# Mutations in a minibinder against a Comamonadaceae PIN domain-containing protein

The target is a PIN domain-containing protein from Comamonadaceae.

Target sequence: MHPLVLDTNIVLDLLVFQDPAIGPLHLAINRGDLDWIATIGMRDELKRVLTYPAIITRLEKRAIQETHGTRLDPASAALQQFDALSRMLPAPGKAPVTCRDPDDQIFIDLAVAHQAMLLSKDRAVLCMKKRLLALSVIVSSAPIYESSGHR

Starting binder sequence: SEEADREIDALEEEMKELQKEVGMAIADRNLTEEDRRALEAMPALFLEHLIELQAALKAGDVPRGRAVYEDYRTRLLALLPR

Predicted starting complex, target first:
Amino acid sequence: MHPLVLDTNIVLDLLVFQDPAIGPLHLAINRGDLDWIATIGMRDELKRVLTYPAIITRLEKRAIQETHGTRLDPASAALQQFDALSRMLPAPGKAPVTCRDPDDQIFIDLAVAHQAMLLSKDRAVLCMKKRLLALSVIVSSAPIYESSGHR
Amino acid sequence: SEEADREIDALEEEMKELQKEVGMAIADRNLTEEDRRALEAMPALFLEHLIELQAALKAGDVPRGRAVYEDYRTRLLALLPR
């Protein structure tokens, strides 16, 4: 089974936005069919992003739809899912390539260290596809089907 | 070569498009346990074939890439409900 690194935007799709197109990815990770690896730095970035007003609004809307009267903190629930679904690894050294977007470097570093697949929608990462493949890292933007037309 | 790279990259895009089409077809009829199992199998199937396609890209091996695509297409279409 190949290790998989998810950038923060993919993690938001998975744990916050609950995009139906990413649902099969969520199920596969939850069953243990895919090996999602992460570091504490990636968890810290998710925690920070979960404080953004637009994200909080989406989380609160979801919490109302799922449970009534609950006092569960939606951001804490997303972080608990991150901790339950990912396999936490030590932060690696810097990869021998540098992303022009410094916020993406931590994901590249882990993927290179483990020869993992890296899922990202960020153009700064996707444009490095050949350089990362030379380091045995496969980059993809969309590994899962998408229901179109209604969404 | 650049031409081989372009052809193999096009196969990746075809895999993404086919996955979207099959996923939509299953989701329209996602009322059975067989449909649910098919949807759950799609991510691993895609990622396994993407790994093999990228190996073909690294080697510049277009025939290998096409064989990977054809195998993916066959296995993916086999997930469709009868």

All structures and binding effects described here come from computational prediction, not from measurement.

Candidate 1. Consider p.Gly60Asp, which is predicted to worsen binding relative to the reference, the best design so far and at this point the starting sequence. Gly60 lies in a binder loop and makes no lasting contact with the target. The mutant cannot be placed reliably, so contacts do not explain the loss. The loop may need the backbone freedom of glycine, which is kept.

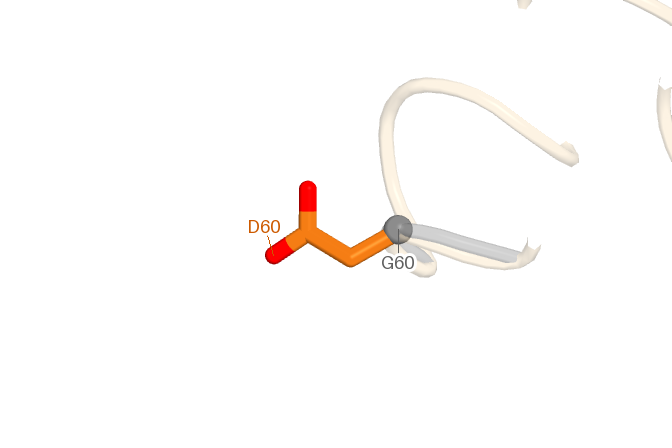
Close-up of p.Gly60Asp laid onto the reference pose, with the old residue gray and the new one orange; target residues, blue in close-ups, are too distant to appear here. These views use one predicted model apiece and draw its polar contacts as dashes; the text follows the consensus of the predictions, so the two can differ.

Candidate 2. The p.Leu50Met mutant is expected to bind the target less avidly than the reference. Leu50, in binder helix 2, rests against the target's strand residues Met117 and Ile138, whereas the methionine version has no dependable binding position. Both side chains are hydrophobic, so the shape of leucine probably matters as well as its chemistry. Leu50 stays.

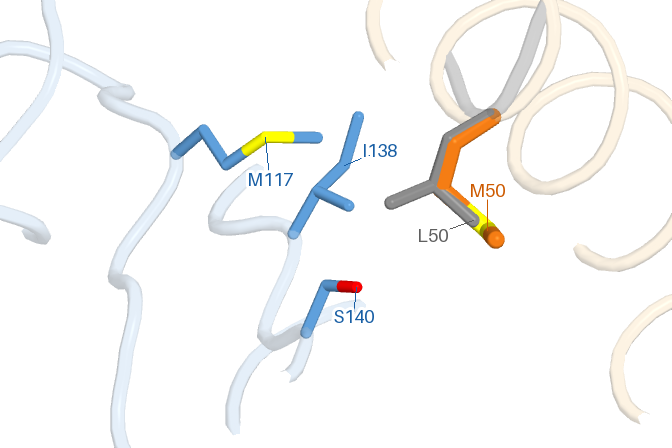
The p.Leu50Met site with target residues Met117, Ile138 and Ser140.

Candidate 3. The p.Met24His variant's predicted engagement with the target remains about steady. Met24, in binder helix 1, only grazes the target's Tyr145 and Ser148, while histidine lies against the neighboring Glu146 and Ser147. This contact near the end of the target chain appears to add little, and the mutation is not carried forward.

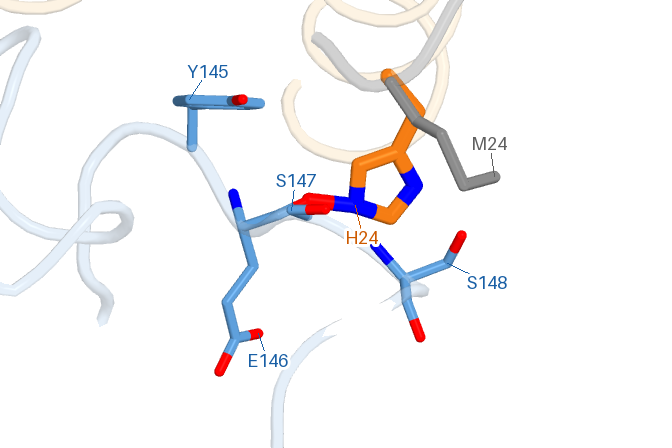
The p.Met24His site with target residues Tyr145, Glu146, Ser147 and Ser148.

Candidate 4. Consider p.Gln54Asn, which is predicted to improve binding greatly. Gln54, in binder helix 2, contacts the target's Ile138. Asparagine has the same amide on a side chain one carbon shorter, and it touches both Ile138 and Leu133 of the target. Binder Leu57 also gains contact with target Lys130. The shorter residue plausibly lets this end of the helix settle more snugly. This candidate becomes the reference.

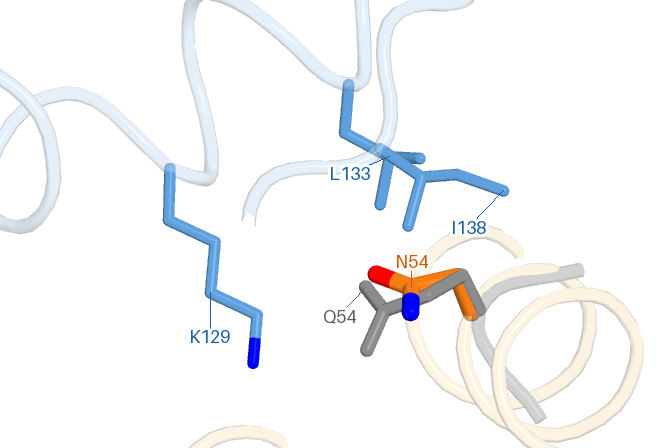
The p.Gln54Asn site with target residues Lys129, Leu133 and Ile138.

Candidate 5. The p.Glu40Lys mutant should, by prediction, bind less avidly than the reference. Glu40, in binder helix 2, leans on target Leu27 and forms a salt bridge with target Arg31. Lysine touches Arg31 but brings a positive charge next to it, and binder Gln19 loses its contact with target Ile144. Trading attraction for repulsion is the likely cost, and Glu40 is retained.

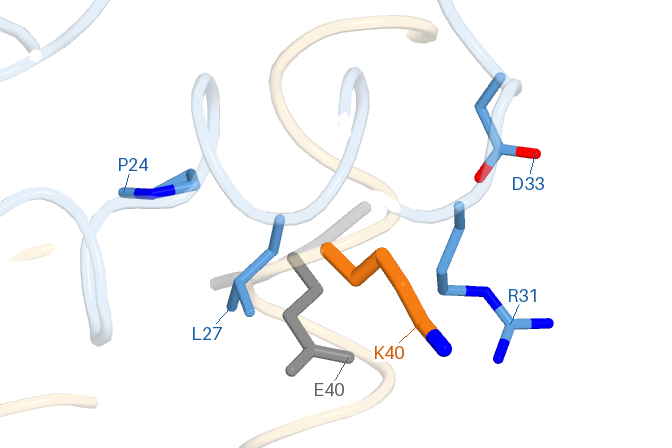
The p.Glu40Lys site with target residues Pro24, Leu27, Arg31 and Asp33.

Candidate 6. The p.Glu12Ile variant's modelled engagement with the target fades sharply. From binder helix 1, Glu12 makes a salt bridge with target Lys129 and a hydrogen bond to target Ser140. An isoleucine side chain can do neither, and the mutant yields no trustworthy arrangement of the complex. This suggests that the glutamate is an important polar anchor, and it stays.

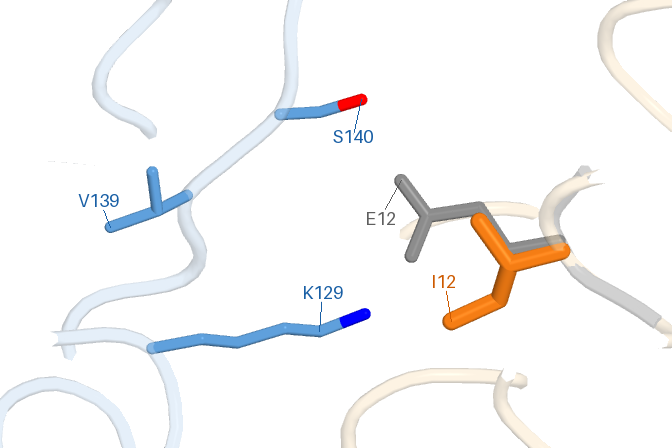
The p.Glu12Ile variant laid onto the reference pose, with target residues Lys129, Val139 and Ser140.

Candidate 7. Consider p.Glu40Leu, which worsens predicted binding. Leucine preserves the contact between binder helix 2 and target Leu27 but gives up the salt bridge to target Arg31. Since a neutral side chain falls short here, as the positive one does, the charge pair itself seems valuable, beyond simply avoiding repulsion. The reference keeps Glu40.

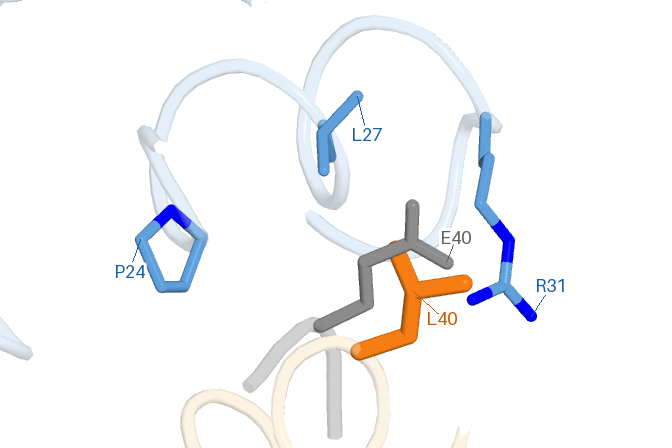
The p.Glu40Leu site with target residues Pro24, Leu27 and Arg31.

Candidate 8. The p.Leu57Glu mutant is expected to bind far less avidly than the reference. Leu57, late in binder helix 2, sits against Lys130 and Leu133 on a target helix. Glutamate might seem a good partner for the lysine, but the model cannot settle on a placement for this mutant. A charge is probably a poor substitute for nonpolar packing against target Leu133 and the lysine's hydrocarbon stem. Leu57 is kept.

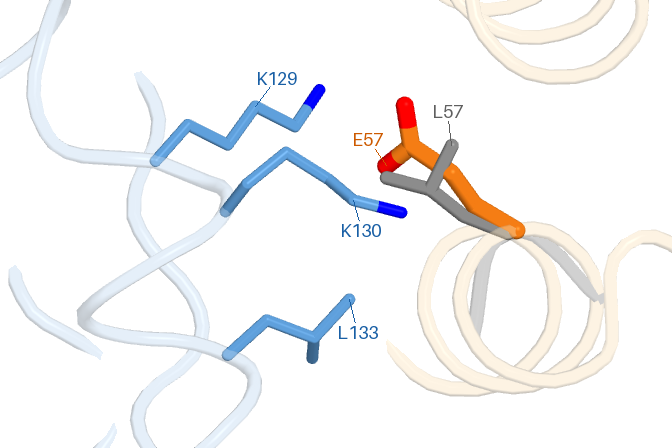
The p.Leu57Glu variant laid onto the reference pose, with target residues Lys129, Lys130 and Leu133.

Candidate 9. The p.Asp5Glu variant's computed engagement with the target weakens. Both acids, early in binder helix 1, form a salt bridge with target Lys130, but with glutamate that lysine no longer touches binder Leu57. The extra carbon may hold the lysine in a less useful position, so even a conservative mutation can have a cost. Asp5 stays.

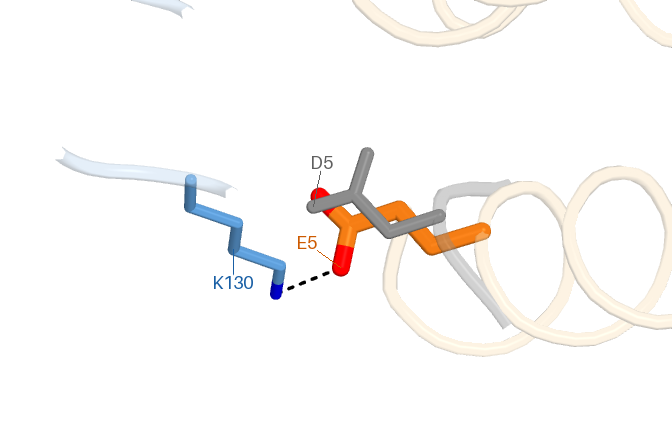
The p.Asp5Glu site with target residue Lys130.

Candidate 10. Consider p.Gly23Ile, which leaves predicted binding about where it is. Gly23, in binder helix 1, has no consistent partner on the target, while isoleucine reaches the target's loop residue Ala21. The binder also shifts, and its Gln19 loses contact with target Ile144. The gain and the loss may roughly cancel, and the reference is unchanged.

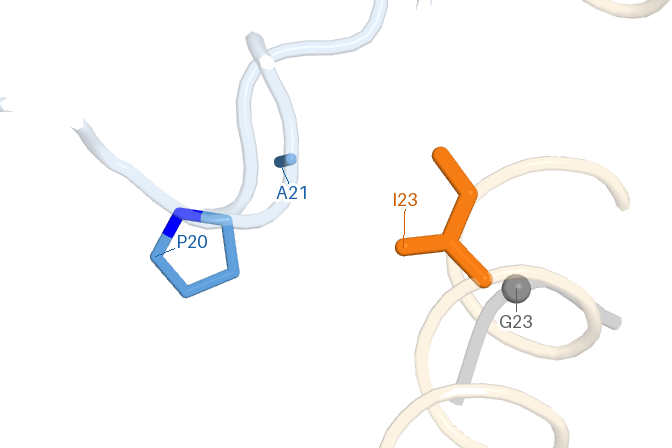
The p.Gly23Ile site with target residues Pro20 and Ala21.

Candidate 11. The p.Pro43Met mutant is predicted to bind far more avidly than the reference. Pro43, in binder helix 2, contacts the target's Pro24, Leu25 and Ile144. Methionine keeps the first two and reaches target Pro143 in place of Ile144. Elsewhere, binder Lys16, Ala27 and Leu39 gain contact with target Pro143, Ile22 and Leu27, respectively, while binder Ile51 leaves target His2 and binder Lys58 leaves target Leu133. A long, flexible side chain may fill this hydrophobic patch better, and removing a proline may also relax the helix. This candidate, which retains p.Gln54Asn, becomes the reference.

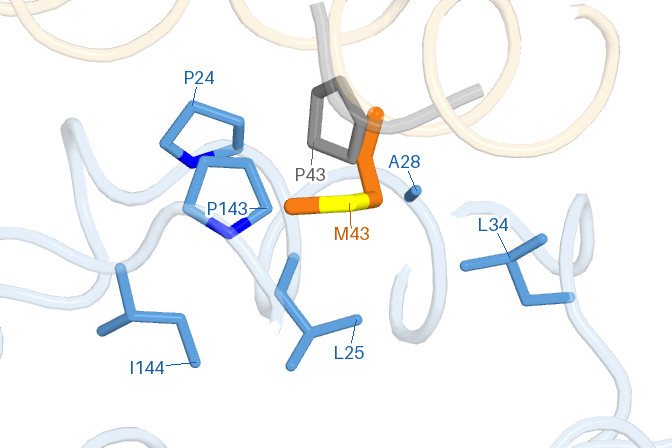
The p.Pro43Met site with target residues Pro24, Leu25, Ala28, Leu34, Pro143 and Ile144.

Candidate 12. The p.Ala27Glu variant's predicted engagement with the target falls steeply. Ala27, in binder helix 1, fits against target Ile22. Glutamate instead lies along target Tyr145 and hydrogen-bonds to it, and binder Leu39 comes away from target Leu27. The new bond apparently cannot repay the loss of the hydrophobic packing that a small residue allows. Ala27 is retained.

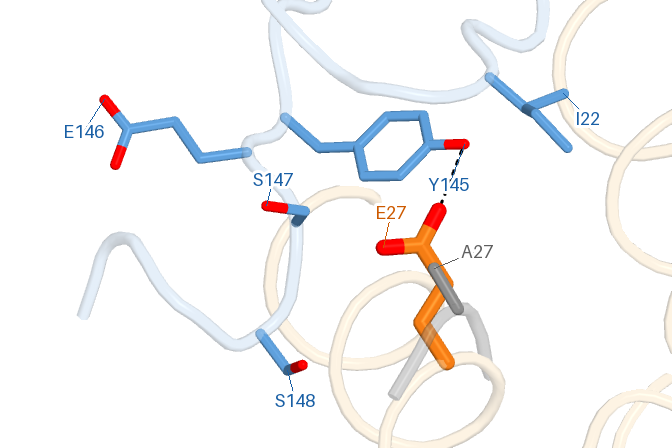
The p.Ala27Glu site with target residues Ile22, Tyr145, Glu146, Ser147 and Ser148.

Candidate 13. Consider p.Lys16His, which is predicted to worsen binding severely. Lys16, in binder helix 1, runs along a target loop, hydrogen-bonding to Ser141 and touching Ala142 and Pro143. Histidine bonds to target Ser140 instead and merely rests against Ser141. Binder Ala27 and Leu39 both lose target Ile22, and Leu39 also loses target Leu27. The shorter, rigid side chain seems to disturb the fit well beyond its own site. Lys16 stays.

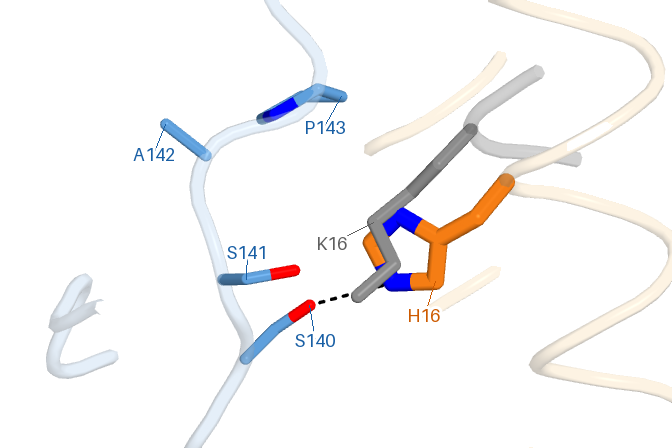
The p.Lys16His site with target residues Ser140, Ser141, Ala142 and Pro143.

Candidate 14. The p.Lys16Leu mutant is expected to bind less avidly than the reference. Leucine reproduces the lysine's packing against target Ala142 and Pro143, but its side chain cannot hydrogen-bond to target Ser141. With the other contacts preserved, the comparison suggests that the polar tip of lysine contributes in its own right. The mutation is set aside.

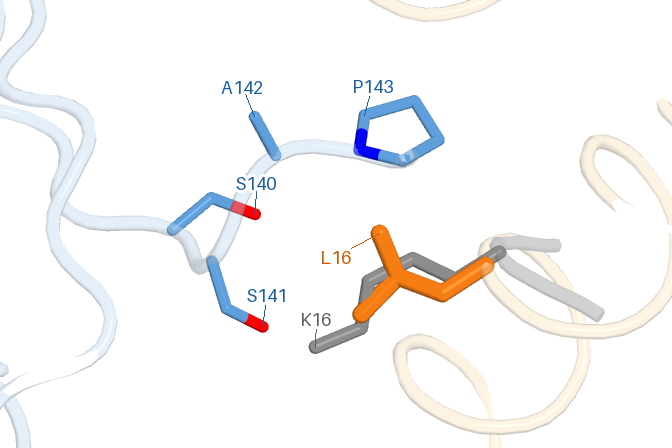
The p.Lys16Leu site with target residues Ser140, Ser141, Ala142 and Pro143.

Candidate 15. The p.Lys16Gly variant's modelled engagement with the target fades. Without a side chain, this binder position loses the bond to target Ser141 and the contact with Pro143, and only brushes Ala142. Binder Phe46 picks up contact with target Ala142, which may soften the loss. The reference keeps its lysine.

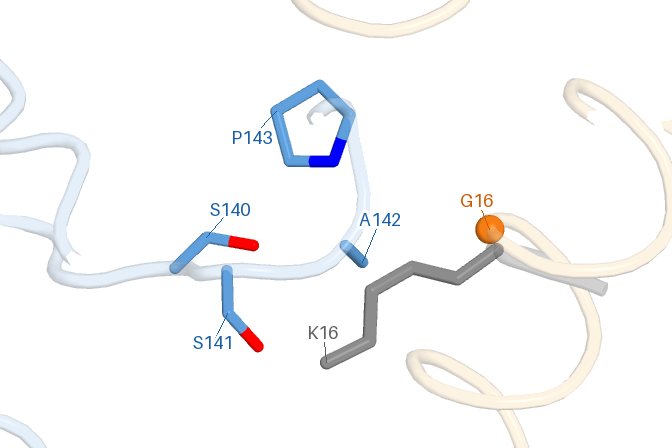
The p.Lys16Gly site with target residues Ser140, Ser141, Ala142 and Pro143.

Candidate 16. Consider p.Lys16Tyr, which greatly worsens computed binding. Of the lysine's partners on the target, tyrosine keeps only Pro143. Binder Glu12 loses its hydrogen bond to target Ser140 and binder Ala27 loses target Ile22, although binder Lys58 regains target Leu133. As with histidine, a ring appears to cost more than having no side chain, perhaps because it displaces other contacts. Lys16 is kept.

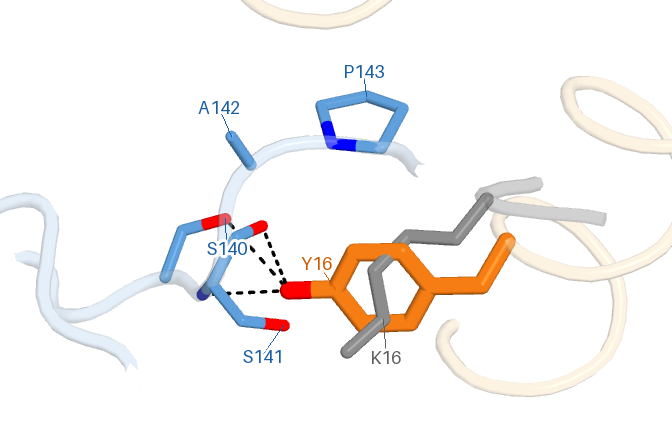
The p.Lys16Tyr site with target residues Ser140, Ser141, Ala142 and Pro143.

Candidate 17. The p.Gln19Leu mutant should, by prediction, bind less avidly than the reference. Either residue at this position in binder helix 1 lies against target Pro143, and with leucine, binder Ile51 also recovers contact with target His2. These contacts do not account for the decline. Gln19 stays.

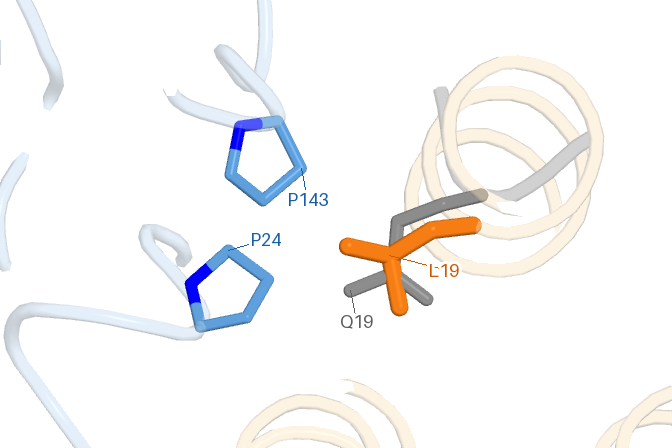
The p.Gln19Leu site with target residues Pro24 and Pro143.

Candidate 18. The p.Leu50Val variant's predicted engagement with the target drops sharply. Leucine reaches from binder helix 2 to target Met117 and Ile138, whereas the shorter valine only skims these residues and target Ser140. Valine also suits helices less well. Together with the methionine result, this suggests that the site needs both the reach and the branching pattern of leucine, which is retained.

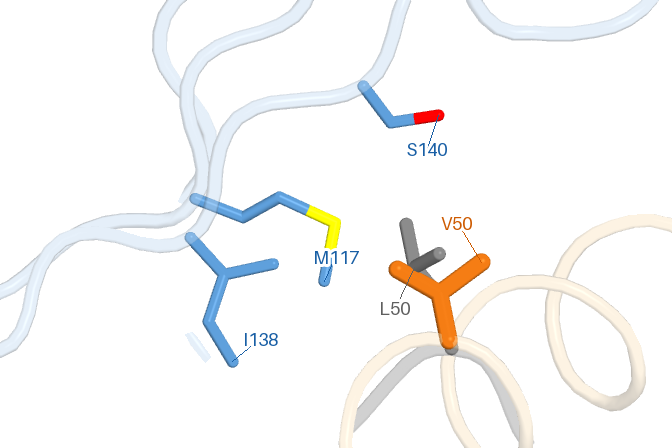
The p.Leu50Val site with target residues Met117, Ile138 and Ser140.

The best design overall is candidate 11, p.Pro43Met+p.Gln54Asn. It is predicted to bind far better than the starting design, and its interface is modelled with confidence.

Final binder sequence: SEEADREIDALEEEMKELQKEVGMAIADRNLTEEDRRALEAMMALFLEHLIELNAALKAGDVPRGRAVYEDYRTRLLALLPR

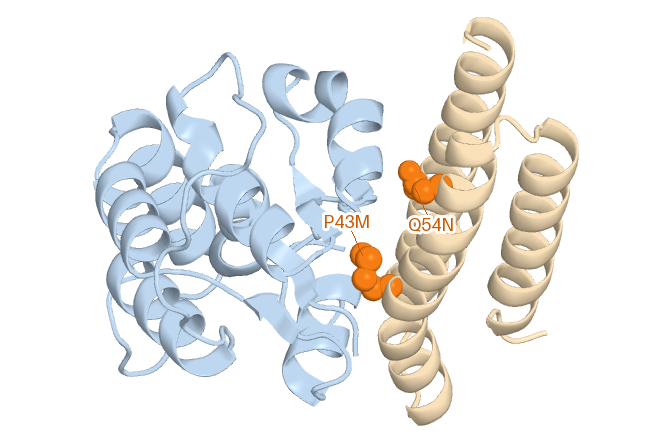
The whole final complex, with the target pale blue, the binder pale orange and the side chains of p.Pro43Met+p.Gln54Asn as orange spheres.

For this target, the predictions favor a binder whose helix 2 presents a closely fitted, mostly hydrophobic face. They prefer methionine to proline at binder position 43, against target Pro24, Leu25 and Pro143, and the shorter amide at 54, against target Leu133 and Ile138. Leucine is favored at binder position 50, over target Met117 and Ile138, and at 57, beside target Lys129, Lys130 and Leu133. Binder Phe46, Leu47 and Ile51 extend this face, though no candidate tests them. On helix 1, the small Ala27 suits target Ile22.

Around that face, the predictions favor specific polar partners: binder Asp5 for target Lys130, binder Glu12 for target Lys129 and Ser140, binder Glu40 for target Arg31, and binder Lys16 for the target loop from Ser141 to Pro143. Binder Asp9 also pairs with target Lys129 but is untested. On the binder, the predictions argue against removing the acids at 12 and 40, lengthening Asp5, putting glutamate at 27 or 57, shortening Leu50, making Gln19 hydrophobic, placing aspartate at 60, and replacing Lys16, especially with a ring. Added contacts from positions 23 and 24 bring no clear predicted benefit.